# Mutating a minibinder against a Shewanella repressor

The target is the glycine cleavage system transcriptional repressor from Shewanella.

Target sequence: MNKMFVTTVTGIVTPGVVKAMANLTREAGGEWLSSKVIKMDAWFAALMKVAIAGDKVASLQADFVQQFPELVFSFSDMAEVLSEHTRSLRFNVDCSDRPGLTREIVDILSNLDLEVEQMECNRVHVSTLGQTVFSAKLAVSVPDEISGDSIIELLENVSQDARVSLT

Starting binder: SKVTKRLVKIFRKFIKSNSGISEKERKKLLKEIEKLPKASPRQMRFIITKVYYKLKKLGGEGSPEFQELSKAFEKFIKYMKRLNQ

Predicted complex (target, then binder):
Amino acid sequence: MNKMFVTTVTGIVTPGVVKAMANLTREAGGEWLSSKVIKMDAWFAALMKVAIAGDKVASLQADFVQQFPELVFSFSDMAEVLSEHTRSLRFNVDCSDRPGLTREIVDILSNLDLEVEQMECNRVHVSTLGQTVFSAKLAVSVPDEISGDSIIELLENVSQDARVSLT
Amino acid sequence: SKVTKRLVKIFRKFIKSNSGISEKERKKLLKEIEKLPKASPRQMRFIITKVYYKLKKLGGEGSPEFQELSKAFEKFIKYMKRLNQ
């Protein structure tokens, strides 16, 4: 019976470390279902969703720690989940900056039980306008029956000048 | 449900009585509310959330009338989240 777990890993980046972890997973008979890798300066952090036979979970996790002793691993069990059919949709939200924009975007999505997979917010001062522009890039898990256009319409309500697009 | 019916009453009252909403916008918002009797629970949450944030954007914030509408919205969201548990 296949099980799923999420692993977090942090440490000093070395060439090929992500490839090496993927190969270890494959050699154990597992599969990376999804992954997010971020590098900042000499550090990297990654989240990986791994599916593998349940009787192989403990040995794979031990192999990660043994083969990459310079990295810090944390493992979280995800119970076997019958998931709703979802897809990842990406949105850009651009508007004049104001207090509470980030919270309001999160609140709108939370009120609809839409999961935010990734959110990147930037604020850019535009000297020629004398104002700050808020920009958000969102990755959202959306059930198949919900259209991206309906989410655009909702998010446009954060501001009179909001521009929201699917990317 | 009774929570939803009360919310609809409060929303309809606010939409009809607020002088800051153009007649064009008033018509659109009332049309959205009219979809609720045939809406699924998920569609209902979308419609109500859309209408709420549209009303907030149009400048109702801070008035006693908007505070009543905001409390009704919060009760609706709490009710819907409890049903998902």
């Amino acid at each position: 019976m296949n099980k799923m777990f999420v692993t977090t890993v942090t440490g000093i980046v070395t060439p090929g470390v992500v490839k090496a972890m993927a190969n270890l997973t494959r050699e154990a008979g597992g599969e990376w279902l999804s992954s997010k890798v971020i590098k900042m300066d000499a550090w990297f952090a990654a989240l990986m969703k791994v599916a593998i036979a349940g009787d192989k979970v403990a040995s794979l996790q031990a192999d990660f720690v043994q083969q990459f002793p310079e990295l810090v691993f944390s493992f979280s069990d995800m119970a076997e989940v019958l998931s709703e059919h979802t897809r990842s949709l990406r949105f850009n939200v651009d508007c004049s900056d104001r207090p509470g924009l980030t919270r309001e975007i999160v609140d709108i999505l939370s009120n609809l039980d839409l999961e935010v997979e990734q959110m990147e917010c930037n604020r850019v001062h535009v000297s020629t306008l004398g104002q700050t522009v808020f920009s958000a890039k969102l990755a959202v898990s959306v059930p198949d029956e919900i259209s991206g256009d309906s989410i655009i319409e909702l998010l446009e309500n954060v501001s009179q000048d909001a521009r929201v697009s699917l990317t | 449900s009774k929570v939803t019916k009360r919310l609809v009453k409060i929303f309809r009252k606010f939409i009809k009585s607020n002088s800051g909403i153009s007649e064009k916008e008033r018509k659109k918002l009332l049309k959205e509310i009219e979809k609720l009797p045939k809406a699924s629970p998920r569609q209902m949450r979308f419609i109500i959330t859309k209408v709420y944030y549209k009303l907030k954007k149009l400048g109702g914030e801070g008035s006693p009338e908007f505070q009543e509408l905001s409390k009704a919205f919060e009760k609706f969201i709490k009710y819907m989240k409890r049903l998902n548990q």

All structures and effects described here come from computational prediction rather than measurement.

## Design 1: K50Y and K54Q

Do K50Y and K54Q favour binding or disfavour it?

Prediction: Neither, it seems. On the binder's third helix, K50 forms a salt bridge with target E153 and rests against target L154. Tyrosine keeps both partners, trading the salt bridge for a hydrogen bond, which may be a fair exchange. Q54 only grazes target N157, where lysine packed. The starting binder remains the template, the best design so far.

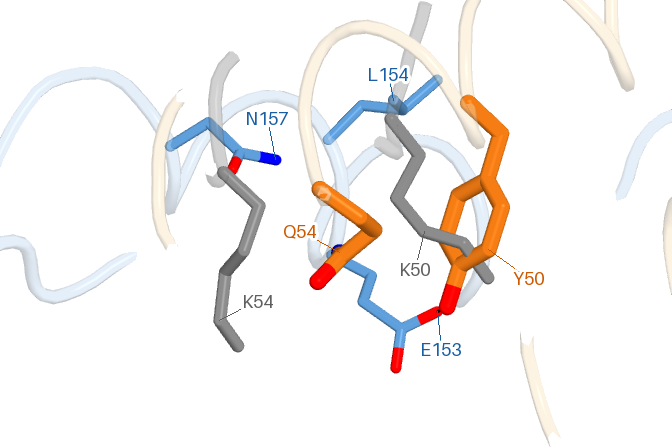
K50Y and K54Q beside target E153, L154 and N157, with old side chains in gray, new ones in orange and target residues in blue. Only one of the repeated predictions is pictured each time, with dashes for its possible hydrogen bonds; the text goes by what most predictions agree on, which may be fewer bonds.

## Design 2: K56Q and F73L

Should I expect K56Q and F73L to boost binding?

Prediction: No, expect a steep decline. Glutamine cannot keep the salt bridge from binder K56 to target E104, but design 1 loses that bridge without harm. F73, on the fourth helix, only brushes target N111 and might instead support the binder's fold. No reliable bound structure emerges, so the cause stays open and the template stands.

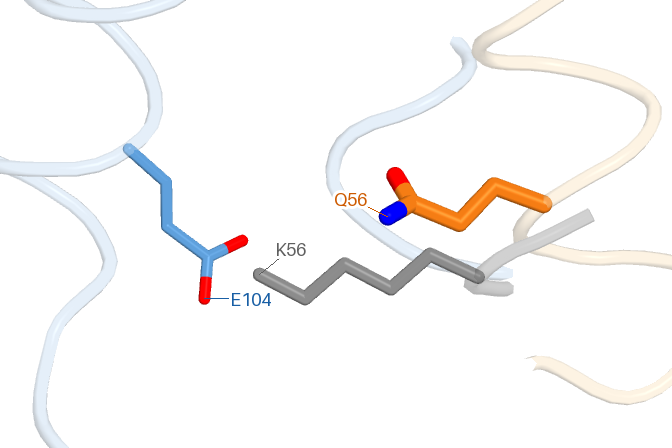
K56Q with target E104.

## Design 3: I77V and N84M

How do I77V and N84M alter the way the binder recognises the target?

Prediction: Recognition worsens. Both sit on the fourth helix. Valine still meets target N111, though with a shorter side chain, while methionine gives up the hydrogen bond from N84 to target D113. Either change could be responsible, and neither is kept.

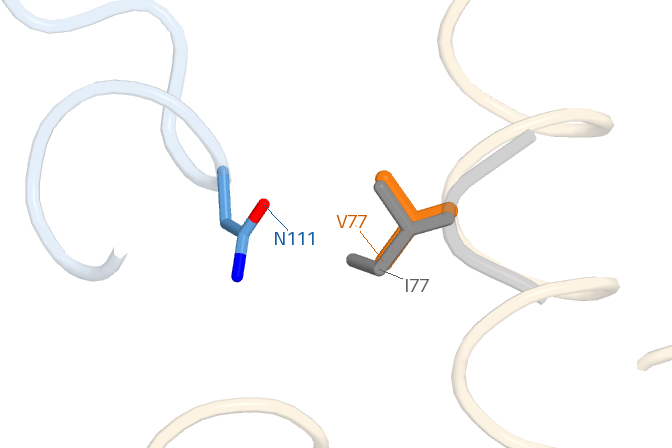
I77V with target N111.

## Design 4: K57L

Would K57L leave the binder binding the target any differently from the template?

Prediction: Yes, more strongly. On the third helix, K57 lies against target N157, S159 and Q160, hydrogen bonding to N157 and, through the backbone, to Q160. Leucine loses those bonds but covers the same residues. A compact nonpolar side chain may fit here without the cost of partly burying a charge. K57L joins the template.

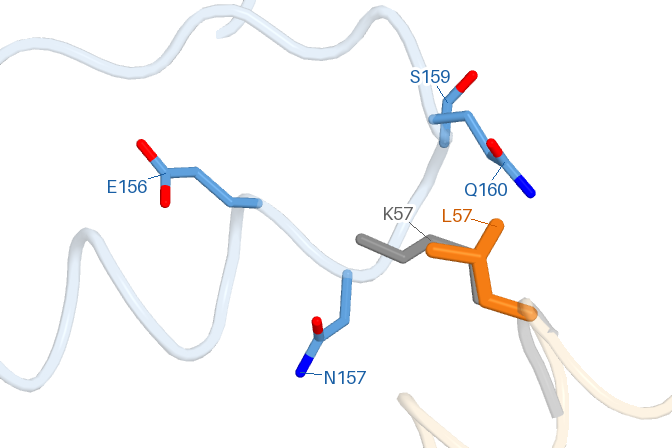
K57L with target N157, S159 and Q160.

## Design 5: R42L and F46L

Should R42L and F46L be avoided?

Prediction: No, they boost binding. Binder R42 forms a salt bridge with target E145 and lies across target P143 and I146. Leucine packs against all three, plausibly suiting the nonpolar proline and isoleucine. One helical turn along, L46 keeps phenylalanine's contacts with target L112 and S150 but no longer reaches L154. Binder Q43 also gains a hydrogen bond to the backbone of target E145. Both mutations are carried forward, with the credit undivided.

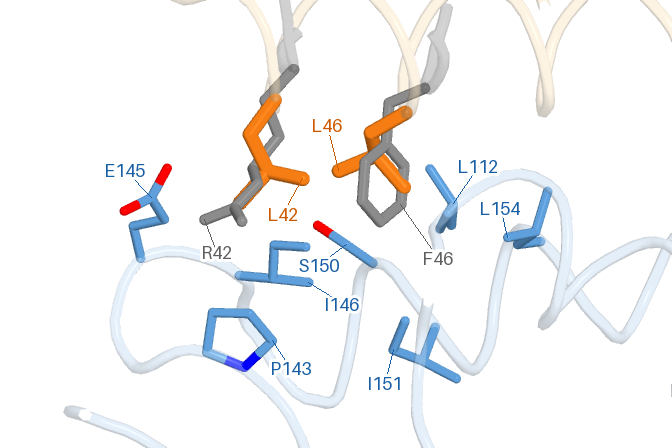
R42L and F46L with target L112, P143, E145, I146, S150 and L154.

## Design 6: L46V and K54Q

Do L46V and K54Q strengthen the binding of the binder to the target?

Prediction: No, binding gets weaker. Valine keeps target L112 but exchanges S150 for I146, and binder L42 slips off target P143. Q54 still touches target N157, without the hydrogen bond lysine makes in this template. K54Q was part of a neutral pair in design 1, which tentatively points to the shorter valine. The template is unchanged.

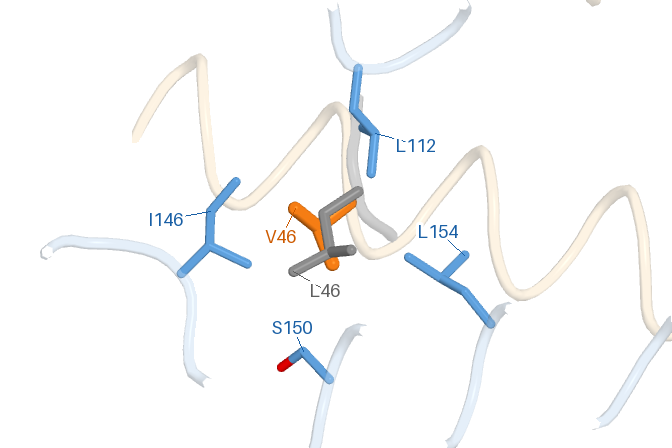
L46V with target L112, I146, S150 and L154.

## Design 7: L57R and K81R

Do L57R and K81R favour binding or disfavour it?

Prediction: They disfavour it. R57 leaves target S159 and Q160, gaining a salt bridge to target E104 but approaching the like charge of target R98. On the fourth helix, R81 preserves lysine's bonds to target S110 and D113 but loses its packing against N111. An added salt bridge evidently guarantees nothing, and both mutations are dropped.

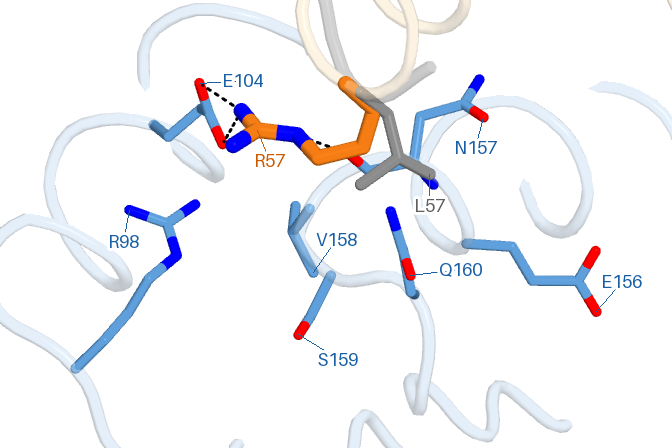
L57R with target R98, E104, N157, V158, S159 and Q160.

## Design 8: L42M and L46Y

Should I expect L42M and L46Y to boost binding?

Prediction: No, expect no real change. Methionine leaves the target's P143, E145 and I146 patch and only skims L112. Tyrosine keeps leucine's partners, reaches target L154, and hydrogen bonds to target E153 and the backbone of S150. Gains at position 46 may offset losses at 42. The template keeps its leucines.

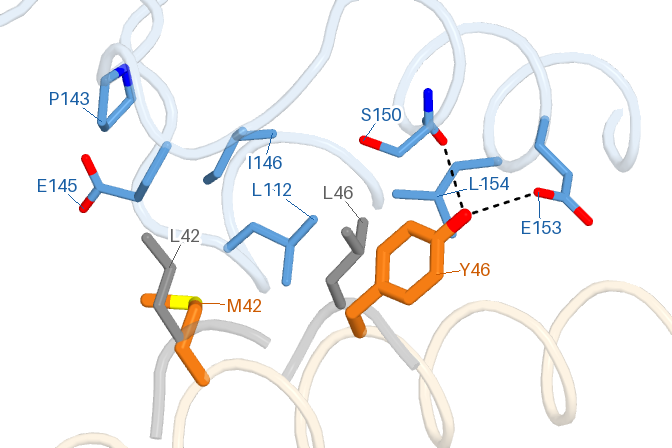
L42M and L46Y with target L112, P143, E145, I146, S150, E153 and L154.

## Design 9: Y53L and K54E

How do Y53L and K54E alter the way the binder recognises the target?

Prediction: Recognition worsens sharply. Binder Y53 lies against target E104, I108 and N157, and leucine exchanges the E104 contact for L154. E54 loses lysine's hydrogen bond to target N157 and brings negative charge toward an already acidic target helix. Repulsion is plausible, but so is the loss of the ring at 53. Neither mutation is kept.

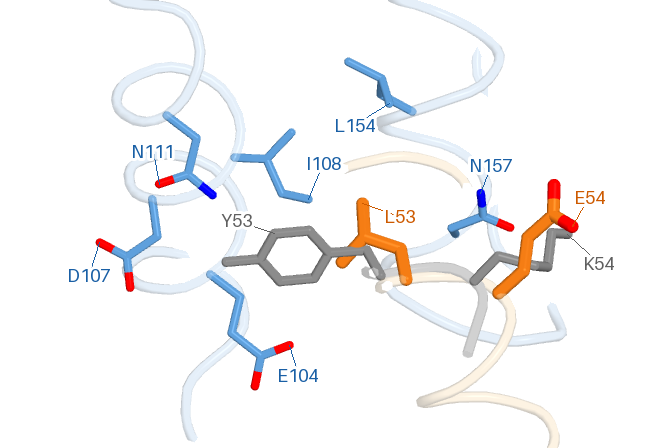
Y53L and K54E with target E104, I108, L154 and N157.

## Design 10: L57R and I77S

Would L57R and I77S leave the binder binding the target any differently from the template?

Prediction: Yes, far more weakly. This time R57 touches the same target residues as leucine: N157, S159 and Q160. Serine replaces isoleucine's packing against target N111 with a hydrogen bond, and binder K81 loses its hold on N111. The fall exceeds that of design 7, which shares L57R, hinting that position 77 needs nonpolar bulk. The template stays.

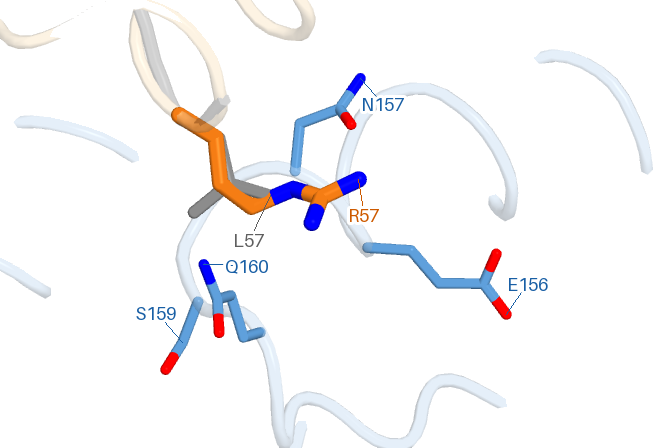
L57R with target N157, S159 and Q160.

## Design 11: L57F and N84P

Should L57F and N84P be avoided?

Prediction: Yes, together they make binding drop steeply. Phenylalanine keeps target N157 and Q160 but misses S159, and binder Y53 and K54 each lose a contact with N157. Proline removes the hydrogen bond from N84 to target D113 and may distort the end of the fourth helix. The effects cannot be separated, and both mutations are discarded.

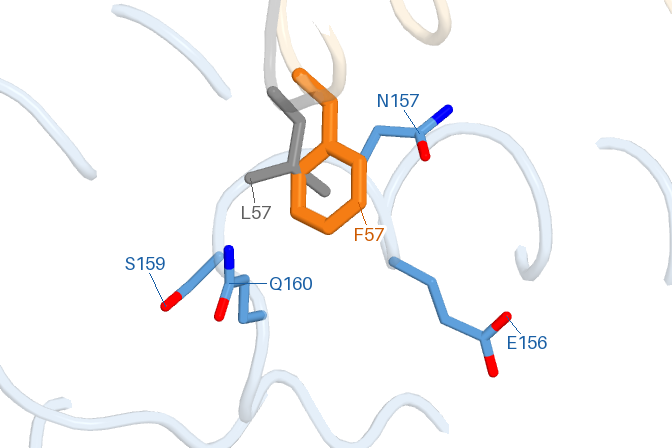
L57F with target N157, S159 and Q160.

## Design 12: L42A and I77Y

Do L42A and I77Y strengthen the binding of the binder to the target?

Prediction: No, binding gets much weaker. Alanine touches target E145 but falls short of P143 and I146. Tyrosine stays against target N111 and hydrogen bonds to S110, while binder K81 loses its bonds to that serine. One side chain may be too small and the other too bulky. The template is retained.

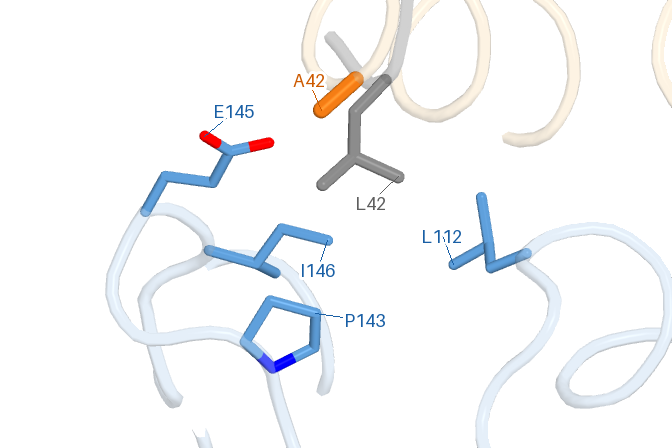
L42A with target P143, E145 and I146.

## Design 13: R45D and T49Y

Do R45D and T49Y favour binding or disfavour it?

Prediction: They strongly disfavour it. On the third helix, R45 hydrogen bonds to the backbone of target N111, rests on L112 and pairs with D113. Aspartate loses all of this and would tend to repel D113. Y49 moves from threonine's partner, target L154, to take up the N111 and L112 contacts, but it cannot replace the positive charge. Neither is adopted.

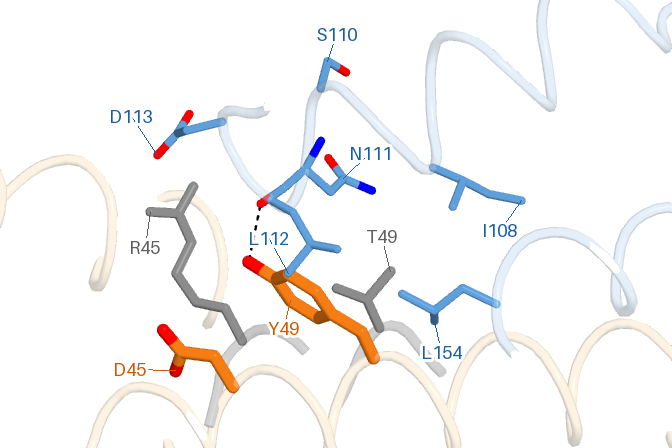
R45D and T49Y with target N111, L112, D113 and L154.

## Design 14: L46R and I77Y

Should I expect L46R and I77Y to boost binding?

Prediction: No, expect a large decline. The bound arrangement is too uncertain to read new contacts from. Arginine would put a charge where leucine meets target L112 and S150, in a largely nonpolar patch. However, I77Y, beside target N111, also features in the decline of design 12, so arginine cannot take all the blame. The template holds.

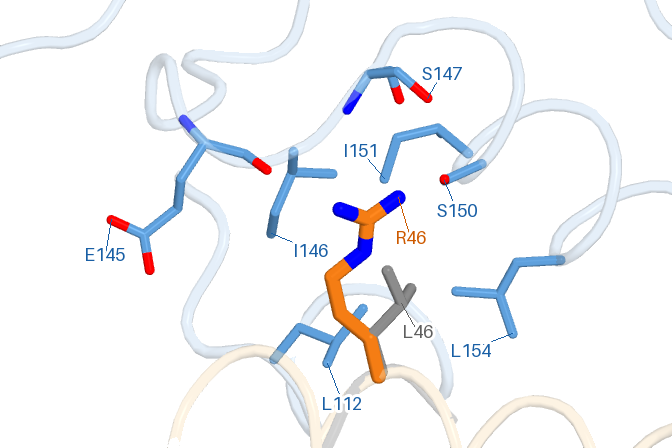
L46R, laid onto the template's pose, with target L112, I146, S150 and L154.

## Design 15: K5A and K54T

How do K5A and K54T alter the way the binder recognises the target?

Prediction: Recognition worsens. Position 5, on the first helix, has no lasting target contact as either residue. T54 keeps a hydrogen bond to target N157 but loses lysine's packing there, and binder K50 loses its backbone hydrogen bond to N157. Lysine's reach may matter, though an indirect effect of K5A is possible. Both lysines stay.

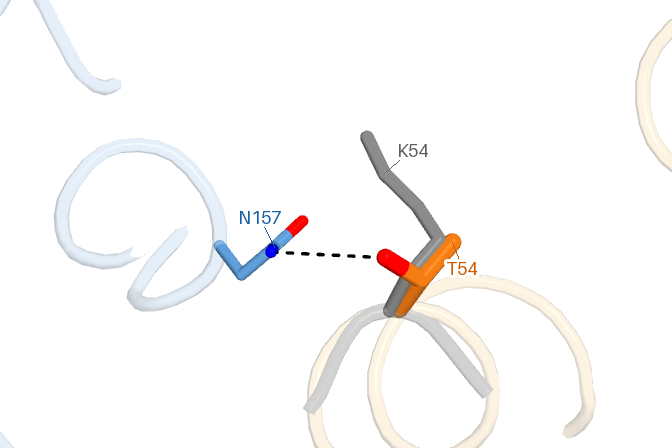
K54T with target N157.

## Design 16: Q43I and Y53H

Would Q43I and Y53H leave the binder binding the target any differently from the template?

Prediction: Yes, more strongly. Histidine keeps tyrosine's packing against target I108 and N157, leaves E104, and adds a hydrogen bond to target N111. The smaller polar ring may suit this spot between two asparagines. I43 loses glutamine's bond to the backbone of target E145 and makes only glancing contact, but binder S40 now hydrogen bonds to E145 and L46 reaches target I146. The mutations enter the template as a pair, their separate contributions unknown.

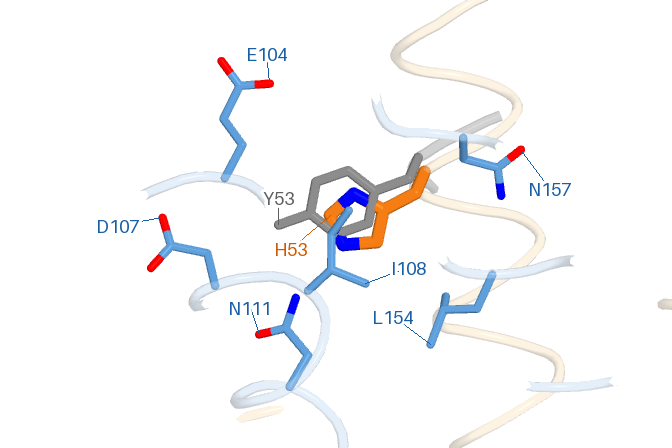
Y53H with target E104, I108, N111 and N157.

## Design 17: E32H

Should E32H be avoided?

Prediction: Yes, binding drops sharply. Position 32, on the second helix, makes no lasting target contact before or after. Binder I77 loses target N111 and K81 loses a hydrogen bond to target S110, but the contacts do not explain how this distant mutation acts. E32 is kept.

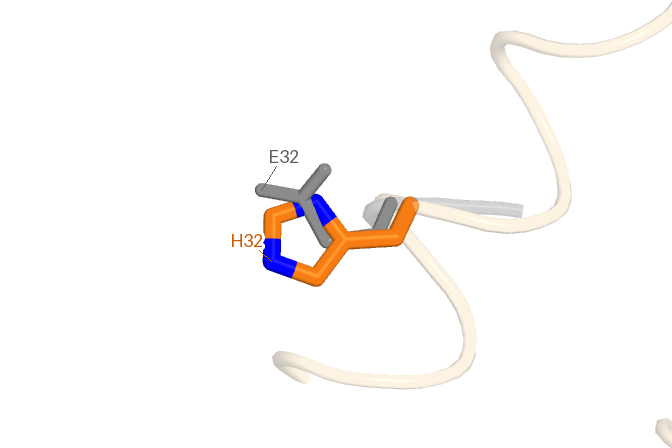
E32H, with no target residue close enough to be drawn.

## What this target wants from a binder

The best binder is design 16, which carries R42L, Q43I, F46L, Y53H and K57L. Its interface is modelled with confidence, and it is predicted to bind far better than the starting binder.

Final binder: SKVTKRLVKIFRKFIKSNSGISEKERKKLLKEIEKLPKASPLIMRLIITKVYHKLKLLGGEGSPEFQELSKAFEKFIKYMKRLNQ

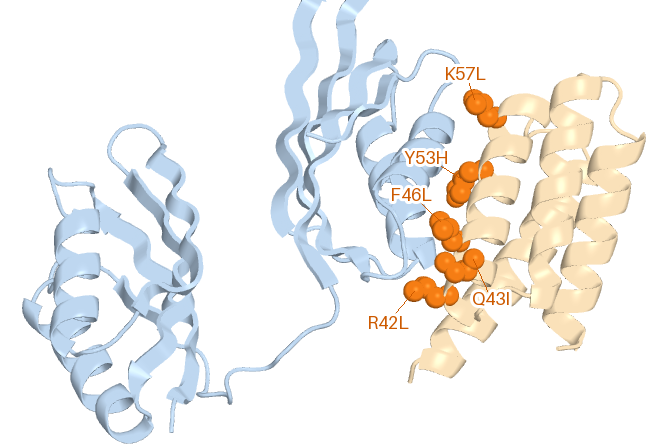
The whole final complex, with the target in pale blue, the binder in pale orange and side chains that differ from the start as orange spheres.

The predictions favour medium-sized nonpolar side chains along the binder's third helix: L42 against target P143 and I146, L46 against target L112, I146 and S150, and L57 against target N157, S159 and Q160. Only the gain from L57 is isolated by a single mutation. Histidine at 53, paired with I43, is favoured for covering target I108 while bonding to N111.

Positive charge appears useful where it meets the target's acids, with binder R45 and K81 at D113 and binder K50 at E153, although tyrosine at 50 seems tolerated. The predictions also favour keeping K54 against target N157, and F73 and I77 against target N111.

They discourage acids at binder positions 45 and 54, small side chains at 42 and 46, arginine at 46, arginine or phenylalanine at 57, and the replacements tried at 77 and 84, though all of these come from paired mutations. Even a residue away from the interface, such as binder E32, can matter to predicted binding.